# Substitutions in a minibinder against a Stappiaceae thioesterase domain

The target is a thioesterase domain-containing protein from Stappiaceae.

Target sequence: MSEIPTHTENGNTLSLGALPKAAFATLSGLDIFERMMAGELPAPPIMVHSNIRMKEFSEGRAVFTGLPAREFLNPLGTVHGGWISTLIDTALSCAVHTTLQPGEFYTTTTLNVNMVRPLLETSGEVICEGRIVHRGSRLATTEGELRDANGKLIAHGTVSCMILKPS

Starting binder: GEAERRIEEEAREVFADFLEDPRIDYRTLLRAFDLSAGFMSPEEKEEQLRAKDVFVELYERYGRNMTREEFLRL

The predicted pose of the binder on its target:
């Protein structure tokens, strides 16, 4: 059995990996995030690899930060649109996650991203907020924005998700 | 049976949400059914794809030509 990878920051240690199915069966989406932040449930490894962090969450809303880095550059020397899209996907999809009831899962079905301003590896920490637009029984849509440290709009987008209720 | 009831309920709930949110188009939902089925066990996948068939029948019959509330009264 291999060791479970971890990540430590500010005295907090997070296990990295996929969430166990039992967590979705028994916990609300907000409970999952609370336990993930407390190190009681694993966090997705993409956050560490992409310098993305959960900042705050509440029902229907999720805020993530990201720190650009040289590793994320495109051939022109600006931050890759794929990195920007990862952060938008994360924040906007997690806004849906915050609305899950026990027994619900979800999967992202569309991601639409509009790039507005470039980022540089030296742009500093960026902030992405995702918010529920509509949350039905089986479908959800969200919108949100990615802004730099000065509040300037970098990108905005939308996500749609299908809510799953396995038998 | 119970499986048929679950399949009908899934399709009708998806269709009701589809009517409520004009941002979600029909072809995107067809792809969403297929994508979500790919994460499922064989039995769950079969039910999801049957729900897709019922959703298609609802769309062919009603389109987007009624409100969610009108549909739920049917």
């Amino acid at each position: 059995m291999s060791e479970i990878p971890t990540h430590t920051e500010n005295g907090n240690t997070l296990s990295l990996g996929a969430l166990p199915k039992a967590a979705f069966a028994t916990l609300s989406g907000l409970d999952i995030f609370e336990r993930m932040m407390a190190g009681e449930l694993p966090a997705p490894p993409i956050m560490v690899h992409s310098n993305i962090r959960m900042k705050e969450f509440s029902e229907g809303r999720a805020v993530f930060t990201g720190l650009p880095a040289r590793e994320f550059l495109n051939p022109l020397g600006t931050v890759h649109g794929g990195w920007i899209s990862t952060l938008i996907d994360t924040a906007l999809s997690c806004a849906v996650h915050t609305t899950l009831q026990p027994g619900e899962f979800y999967t992202t079905t569309t991601l639409n991203v509009n790039m507005v301003r470039p980022l540089l590896e030296t742009s500093g920490e960026v902030i992405c907020e995702g918010r529920i637009v509509h949350r039905g029984s089986r479908l959800a849509t969200t919108e949100g924005e990615l802004r730099d440290a000065n509040g300037k709009l970098i990108a905005h987008g939308t996500v749609s998700c299908m809510i799953l209720k396995p038998s | 049976g119970e499986a048929e009831r679950r399949i009908e309920e899934e399709a009708r709930e998806v269709f009701a949400d589809f009517l409520e949110d004009p941002r979600i188009d029909y072809r995107t939902l067809l792809r969403a059914f297929d994508l979500s089925a790919g994460f499922m066990s064989p039995e769950e996948k079969e039910e999801q794809l049957r729900a897709k068939d019922v959703f298609v029948e609802l769309y062919e019959r009603y389109g987007r030509n009624m409100t969610r509330e009108e549909f739920l009264r049917l």

All structures and outcomes here are computed predictions, untested by experiment.

## Lysine in place of Arg6, glutamate in place of Ile24

How does the starting binder, our first baseline, respond to these substitutions in helix 1 and the following loop? Predicted affinity falls sharply, and both are dropped. Originally, Arg6 touches target Ser167, and Ile24 rests against target Leu139 and Thr141. The variant cannot be placed reliably. A charge beside that leucine is plausibly costly, but the two effects cannot be separated.

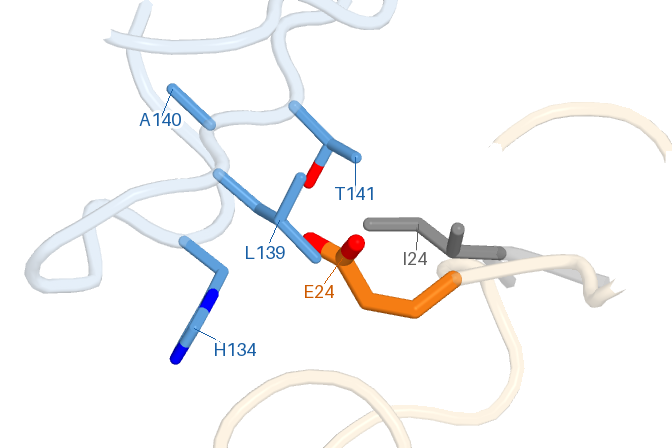
Glutamate (orange) in place of Ile24 (gray), overlaid on the baseline pose, with target His134, Leu139, Ala140 and Thr141 (blue). In every panel, a dashed line is a polar contact in that particular model; a bond that most other predictions lack is treated as absent in the text.

## Phenylalanine in place of Arg23, aspartate in place of Leu35

What if that binder loop gains a ring and helix 2 an acid? The calculation disfavors the pair, so the baseline stands. Arg23 normally meets target Val133, and Leu35 target Thr109. Aspartate may be a poor replacement for a nonpolar contact, though there is no dependable pose to show it.

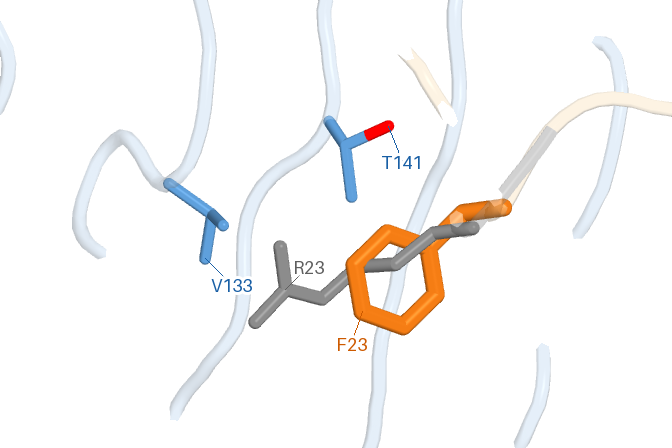
Phenylalanine in place of Arg23, with target Val133 and Thr141.

## Glycine in place of Ala32, glutamine in place of Glu44

Does removing a methyl from binder helix 2 and a charge from helix 3 matter? Predicted affinity is essentially unchanged, and neither substitution is kept. Gly32 gives up most of alanine's contact with target Thr109. Gln44 engages target Pro166 and hydrogen-bonds to target Ser167, which glutamate only grazes. The effects may cancel, or both may be small.

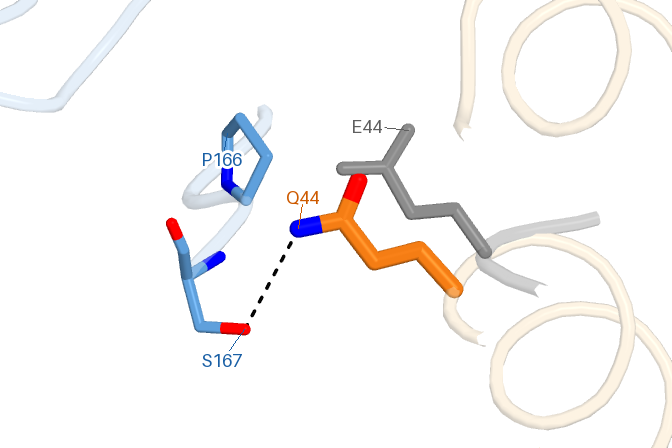
Glutamine in place of Glu44, with target Pro166 and Ser167.

## Histidine in place of Asp17, leucine in place of Thr28

How do larger side chains fare in binder helices 1 and 2? They are predicted to impair binding severely and are discarded. Asp17 hydrogen-bonds to the target's loop backbone at Ser137, Arg138 and Leu139, while Thr28 touches target Thr110. Histidine probably cannot reproduce those bonds, but the variant's placement is uncertain and leucine may contribute.

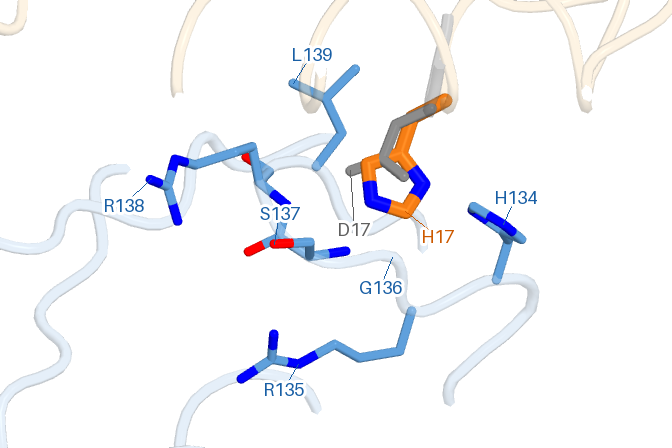
Histidine in place of Asp17, overlaid on the baseline pose, with target His134 through Leu139.

## Isoleucine in place of Glu10

What happens when this acid in binder helix 1 becomes a hydrocarbon? Predicted affinity rises, making this the baseline. Glu10 lies against target Arg138 and forms a salt bridge with it; Ile10 keeps the contact without the bridge. Arginine has a nonpolar stem beneath its charged tip, and covering that stem may be worth more here than pairing charges.

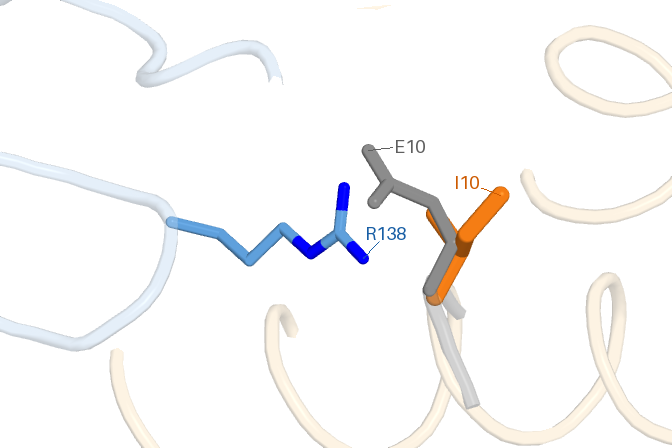
Isoleucine in place of Glu10, with target Arg138.

## Histidine in place of Phe33

Can a smaller, more polar ring serve in binder helix 2? It underperforms in silico, so Phe33 stays. Phenylalanine leans on target Met162, whereas histidine finds no lasting target contact. Binder Leu29 and Ala32 now reach the methionine, but contacts with target Thr109 and Thr110 are lost. The methionine seems to prefer a hydrophobic ring here.

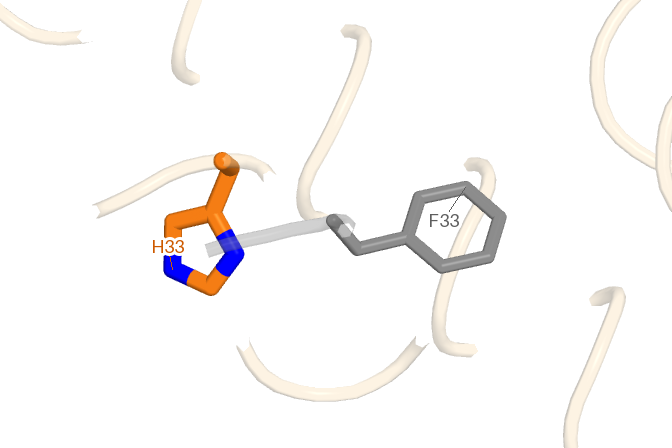
Histidine in place of Phe33, with the old binder overlaid on the new pose and no target residue near enough to draw.

## Leucine in place of both Phe39 and Met40

What do leucines do where binder helix 2 runs into a loop? The calculation favors them, and both join the baseline. Leu39 retains phenylalanine's contact with target Thr107, while Leu40 only brushes target Leu164, against which methionine sits more closely. These contacts do not explain the gain, and neither substitution is tested alone.

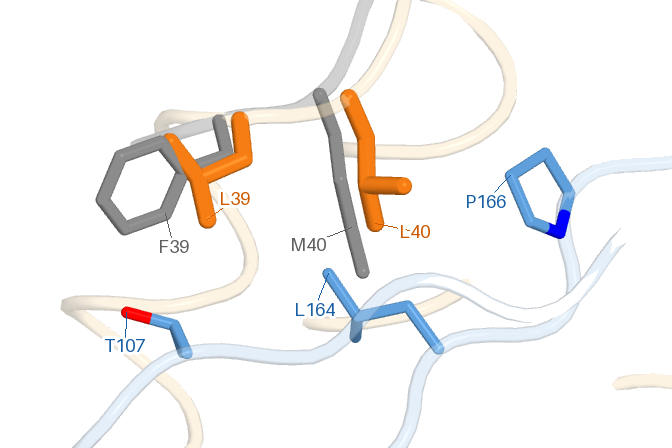
Leucines in place of Phe39 and Met40, with target Thr107, Leu164 and Pro166.

## Valine in place of Leu29, phenylalanine in place of Glu44

What comes of a shorter side chain in binder helix 2 and a ring in helix 3? The pair is predicted to improve binding and is carried forward. Val29 largely withdraws from target Leu139. Phe44 gives up glutamate's hydrogen bond to the backbone of target Ser167, but covers target Leu164 as well as Pro166. Binder Val14 also reaches target Met162. Broader nonpolar contact may explain the gain, though the credit belongs to the pair.

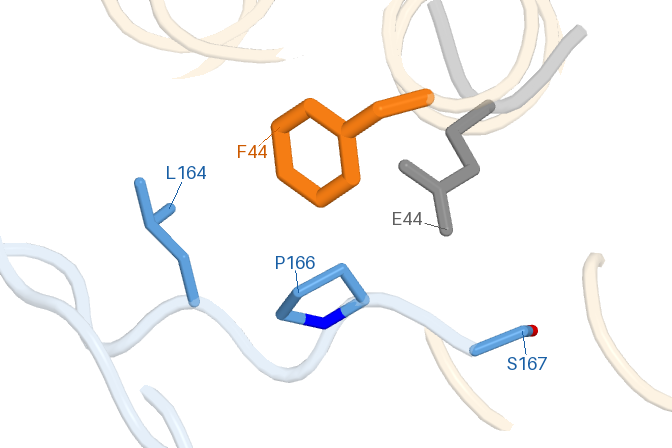
Phenylalanine in place of Glu44, with target Leu164, Pro166 and Ser167.

## Glutamate in place of Asp17, glycine in place of Glu20

What if one acid in binder helix 1 lengthens and another disappears? Predicted affinity falls steeply, leaving the baseline unchanged. Glu17 preserves the hydrogen bonds to the target backbone, but Gly20 loses glutamate's contact with target His134, as does neighboring binder Asp21. Uncovering the histidine, loosening the helix with glycine or straining the longer acid could each be responsible.

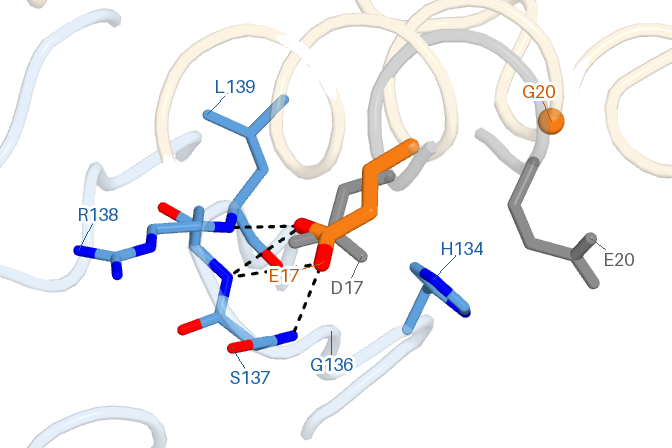
Glutamate in place of Asp17 and glycine in place of Glu20, with target His134 and Gly136 through Leu139.

## Asparagine in place of Asp17, tyrosine in place of Phe44

How do close chemical relatives perform in binder helices 1 and 3? They are disfavored by the calculation and set aside. Asn17 still bonds to the target backbone, although a neutral amide may hold it less firmly than a carboxylate. Tyr44 adds a hydrogen bond to the backbone of target Pro166 but leaves target Leu164. Either change could account for the loss.

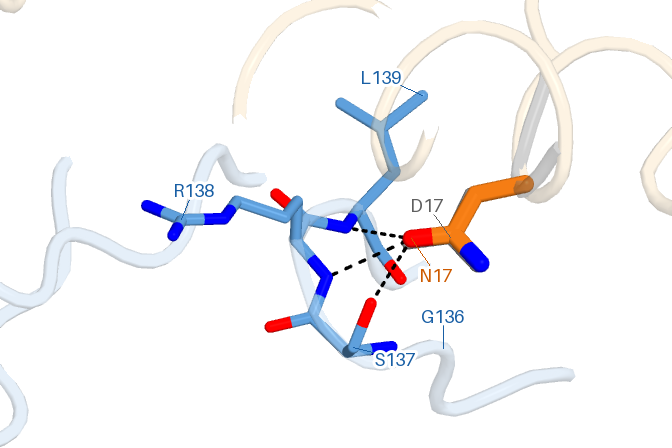
Asparagine in place of Asp17, with target Gly136 through Leu139.

## Threonine in place of Glu20, glutamine in place of Leu39

Do neutral polar side chains suit these sites in binder helices 1 and 2? The variant underperforms in silico and is not kept. Thr20 still meets target His134, and Gln39 adds a hydrogen bond to the existing contact with target Thr107. However, binder Phe44 loses target Leu164, and binder Arg6 its bond to target Ser167. A new hydrogen bond may not repay the cost of taking glutamine out of water.

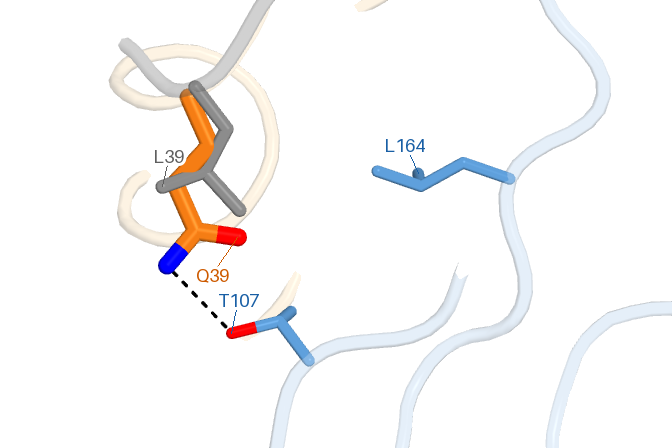
Glutamine in place of Leu39, with target Thr107 and Leu164.

## Threonine in place of Asp17

What does this substitution in binder helix 1 do by itself? It is predicted to impair binding greatly, so aspartate remains. Thr17 touches target His134 and Leu139, but the hydrogen bonds to the target backbone from Ser137 to Leu139 vanish. With no accompanying substitution, this is the clearest evidence that position 17 matters, probably because a hydroxyl cannot gather backbone NH groups as a carboxylate does.

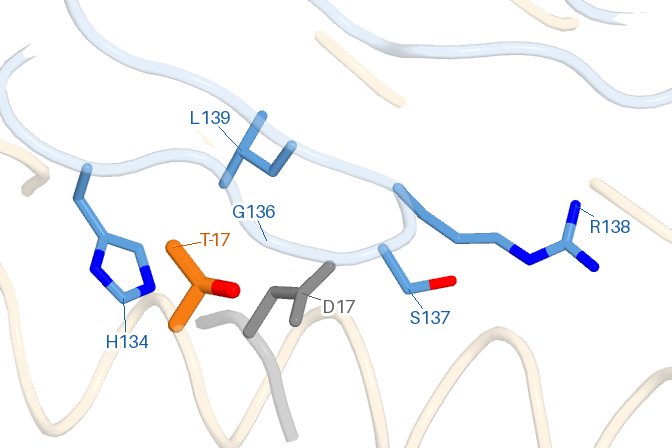
Threonine in place of Asp17, with target His134 and Gly136 through Leu139.

## Asparagine in place of Asp21, alanine in place of Leu35

What follows from neutralizing a binder loop acid and trimming a helix 2 side chain? The calculation strongly disfavors the pair, and the baseline holds. Asn21 keeps aspartate's hydrogen bond to target Thr141 and adds one to target His134. Ala35 loses leucine's faint contact with target Thr107 through Thr109. These local changes hardly explain so large a drop, though binder Leu40 and Phe44 also lose contact with target Pro166 and Leu164, respectively.

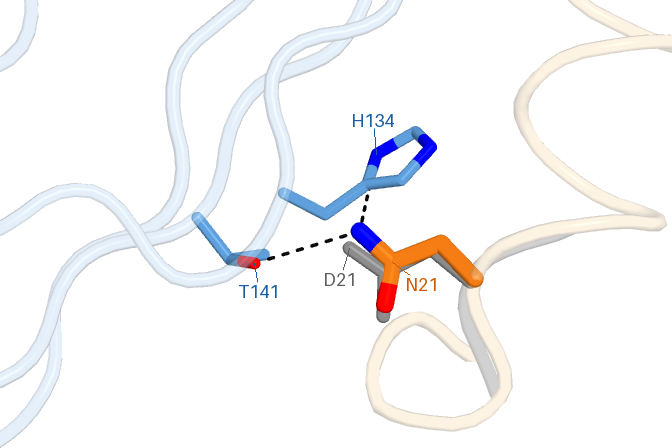
Asparagine in place of Asp21, with target His134 and Thr141.

## Tyrosine in place of Ile10

How does an aromatic ring compare with isoleucine in binder helix 1? Predicted affinity falls a long way, and Ile10 is retained. Tyrosine still lies against target Arg138, but binder Glu13 loses its packing there and its hydrogen bond to target Ser137. The bulkier ring may displace this neighbor.

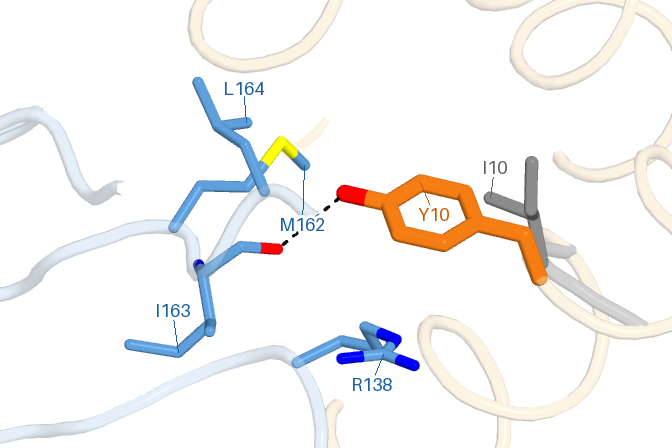
Tyrosine in place of Ile10, with target Arg138, Met162, Ile163 and Leu164.

## Glutamine in place of Asp17, histidine in place of Thr28

What about a longer amide in binder helix 1 and a polar ring in helix 2? The pair underperforms by a wide margin in silico and is dropped. Gln17 maintains the bonds to the target backbone, yet binder Val14 loses target Met162 and binder Glu20 loses target His134. His28 only skims target Thr110, threonine's partner. The extra length at position 17 may shift the helix, though histidine could share the blame.

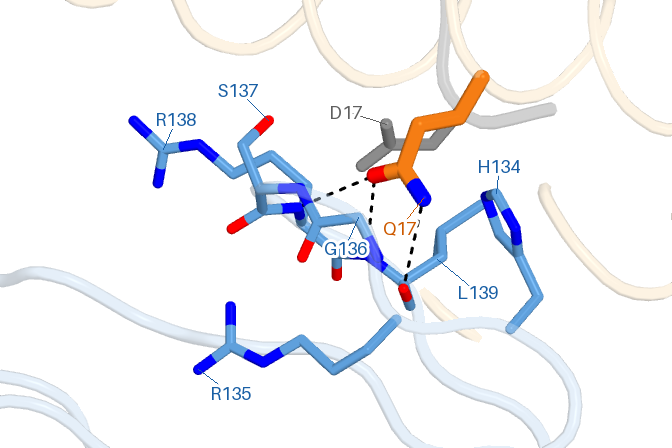
Glutamine in place of Asp17, with target His134 through Leu139.

## The resulting design

The best design carries isoleucine in place of Glu10, valine in place of Leu29, leucine in place of both Phe39 and Met40, and phenylalanine in place of Glu44. It far outperforms the start in silico, and its interface is confidently predicted.

Final binder: GEAERRIEEIAREVFADFLEDPRIDYRTVLRAFDLSAGLLSPEFKEEQLRAKDVFVELYERYGRNMTREEFLRL

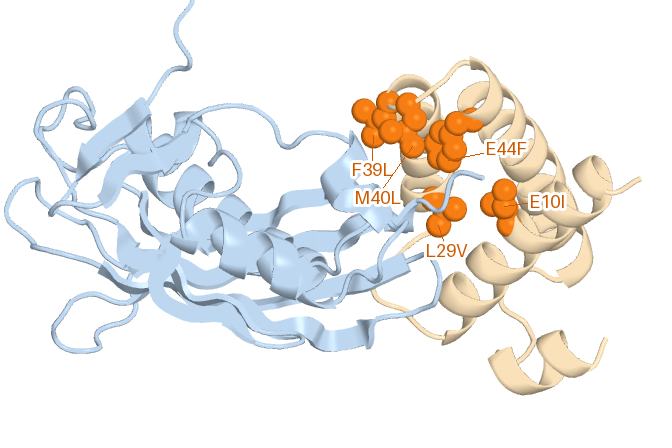
The whole final complex, with the target pale blue, the binder pale orange and side chains that differ from the start as orange spheres.

## What this target wants from a binder

The predictions favor aspartate at binder position 17, bonded to the target backbone from Ser137 to Leu139. Every variant replacing it fares worse, even when those bonds survive, although only threonine is tested alone. Nearby, target Arg138 is best served by isoleucine at position 10, ahead of both glutamate and tyrosine.

Nonpolar binder side chains are favored along the target's Met162, Leu164 and Pro166: Phe33 on direct evidence, and Leu40 and Phe44 as members of successful pairs. Paired trials also support, less firmly, binder Leu39 against target Thr107, Ile24 against target Leu139, and the acids Glu20 and Asp21 beside target His134.

The calculations argue against a bulky ring at position 10 and a polar one at 33, and more tentatively against acids at 24 or 35 and glycine at 20. They give no support to trading nonpolar contact for an extra hydrogen bond.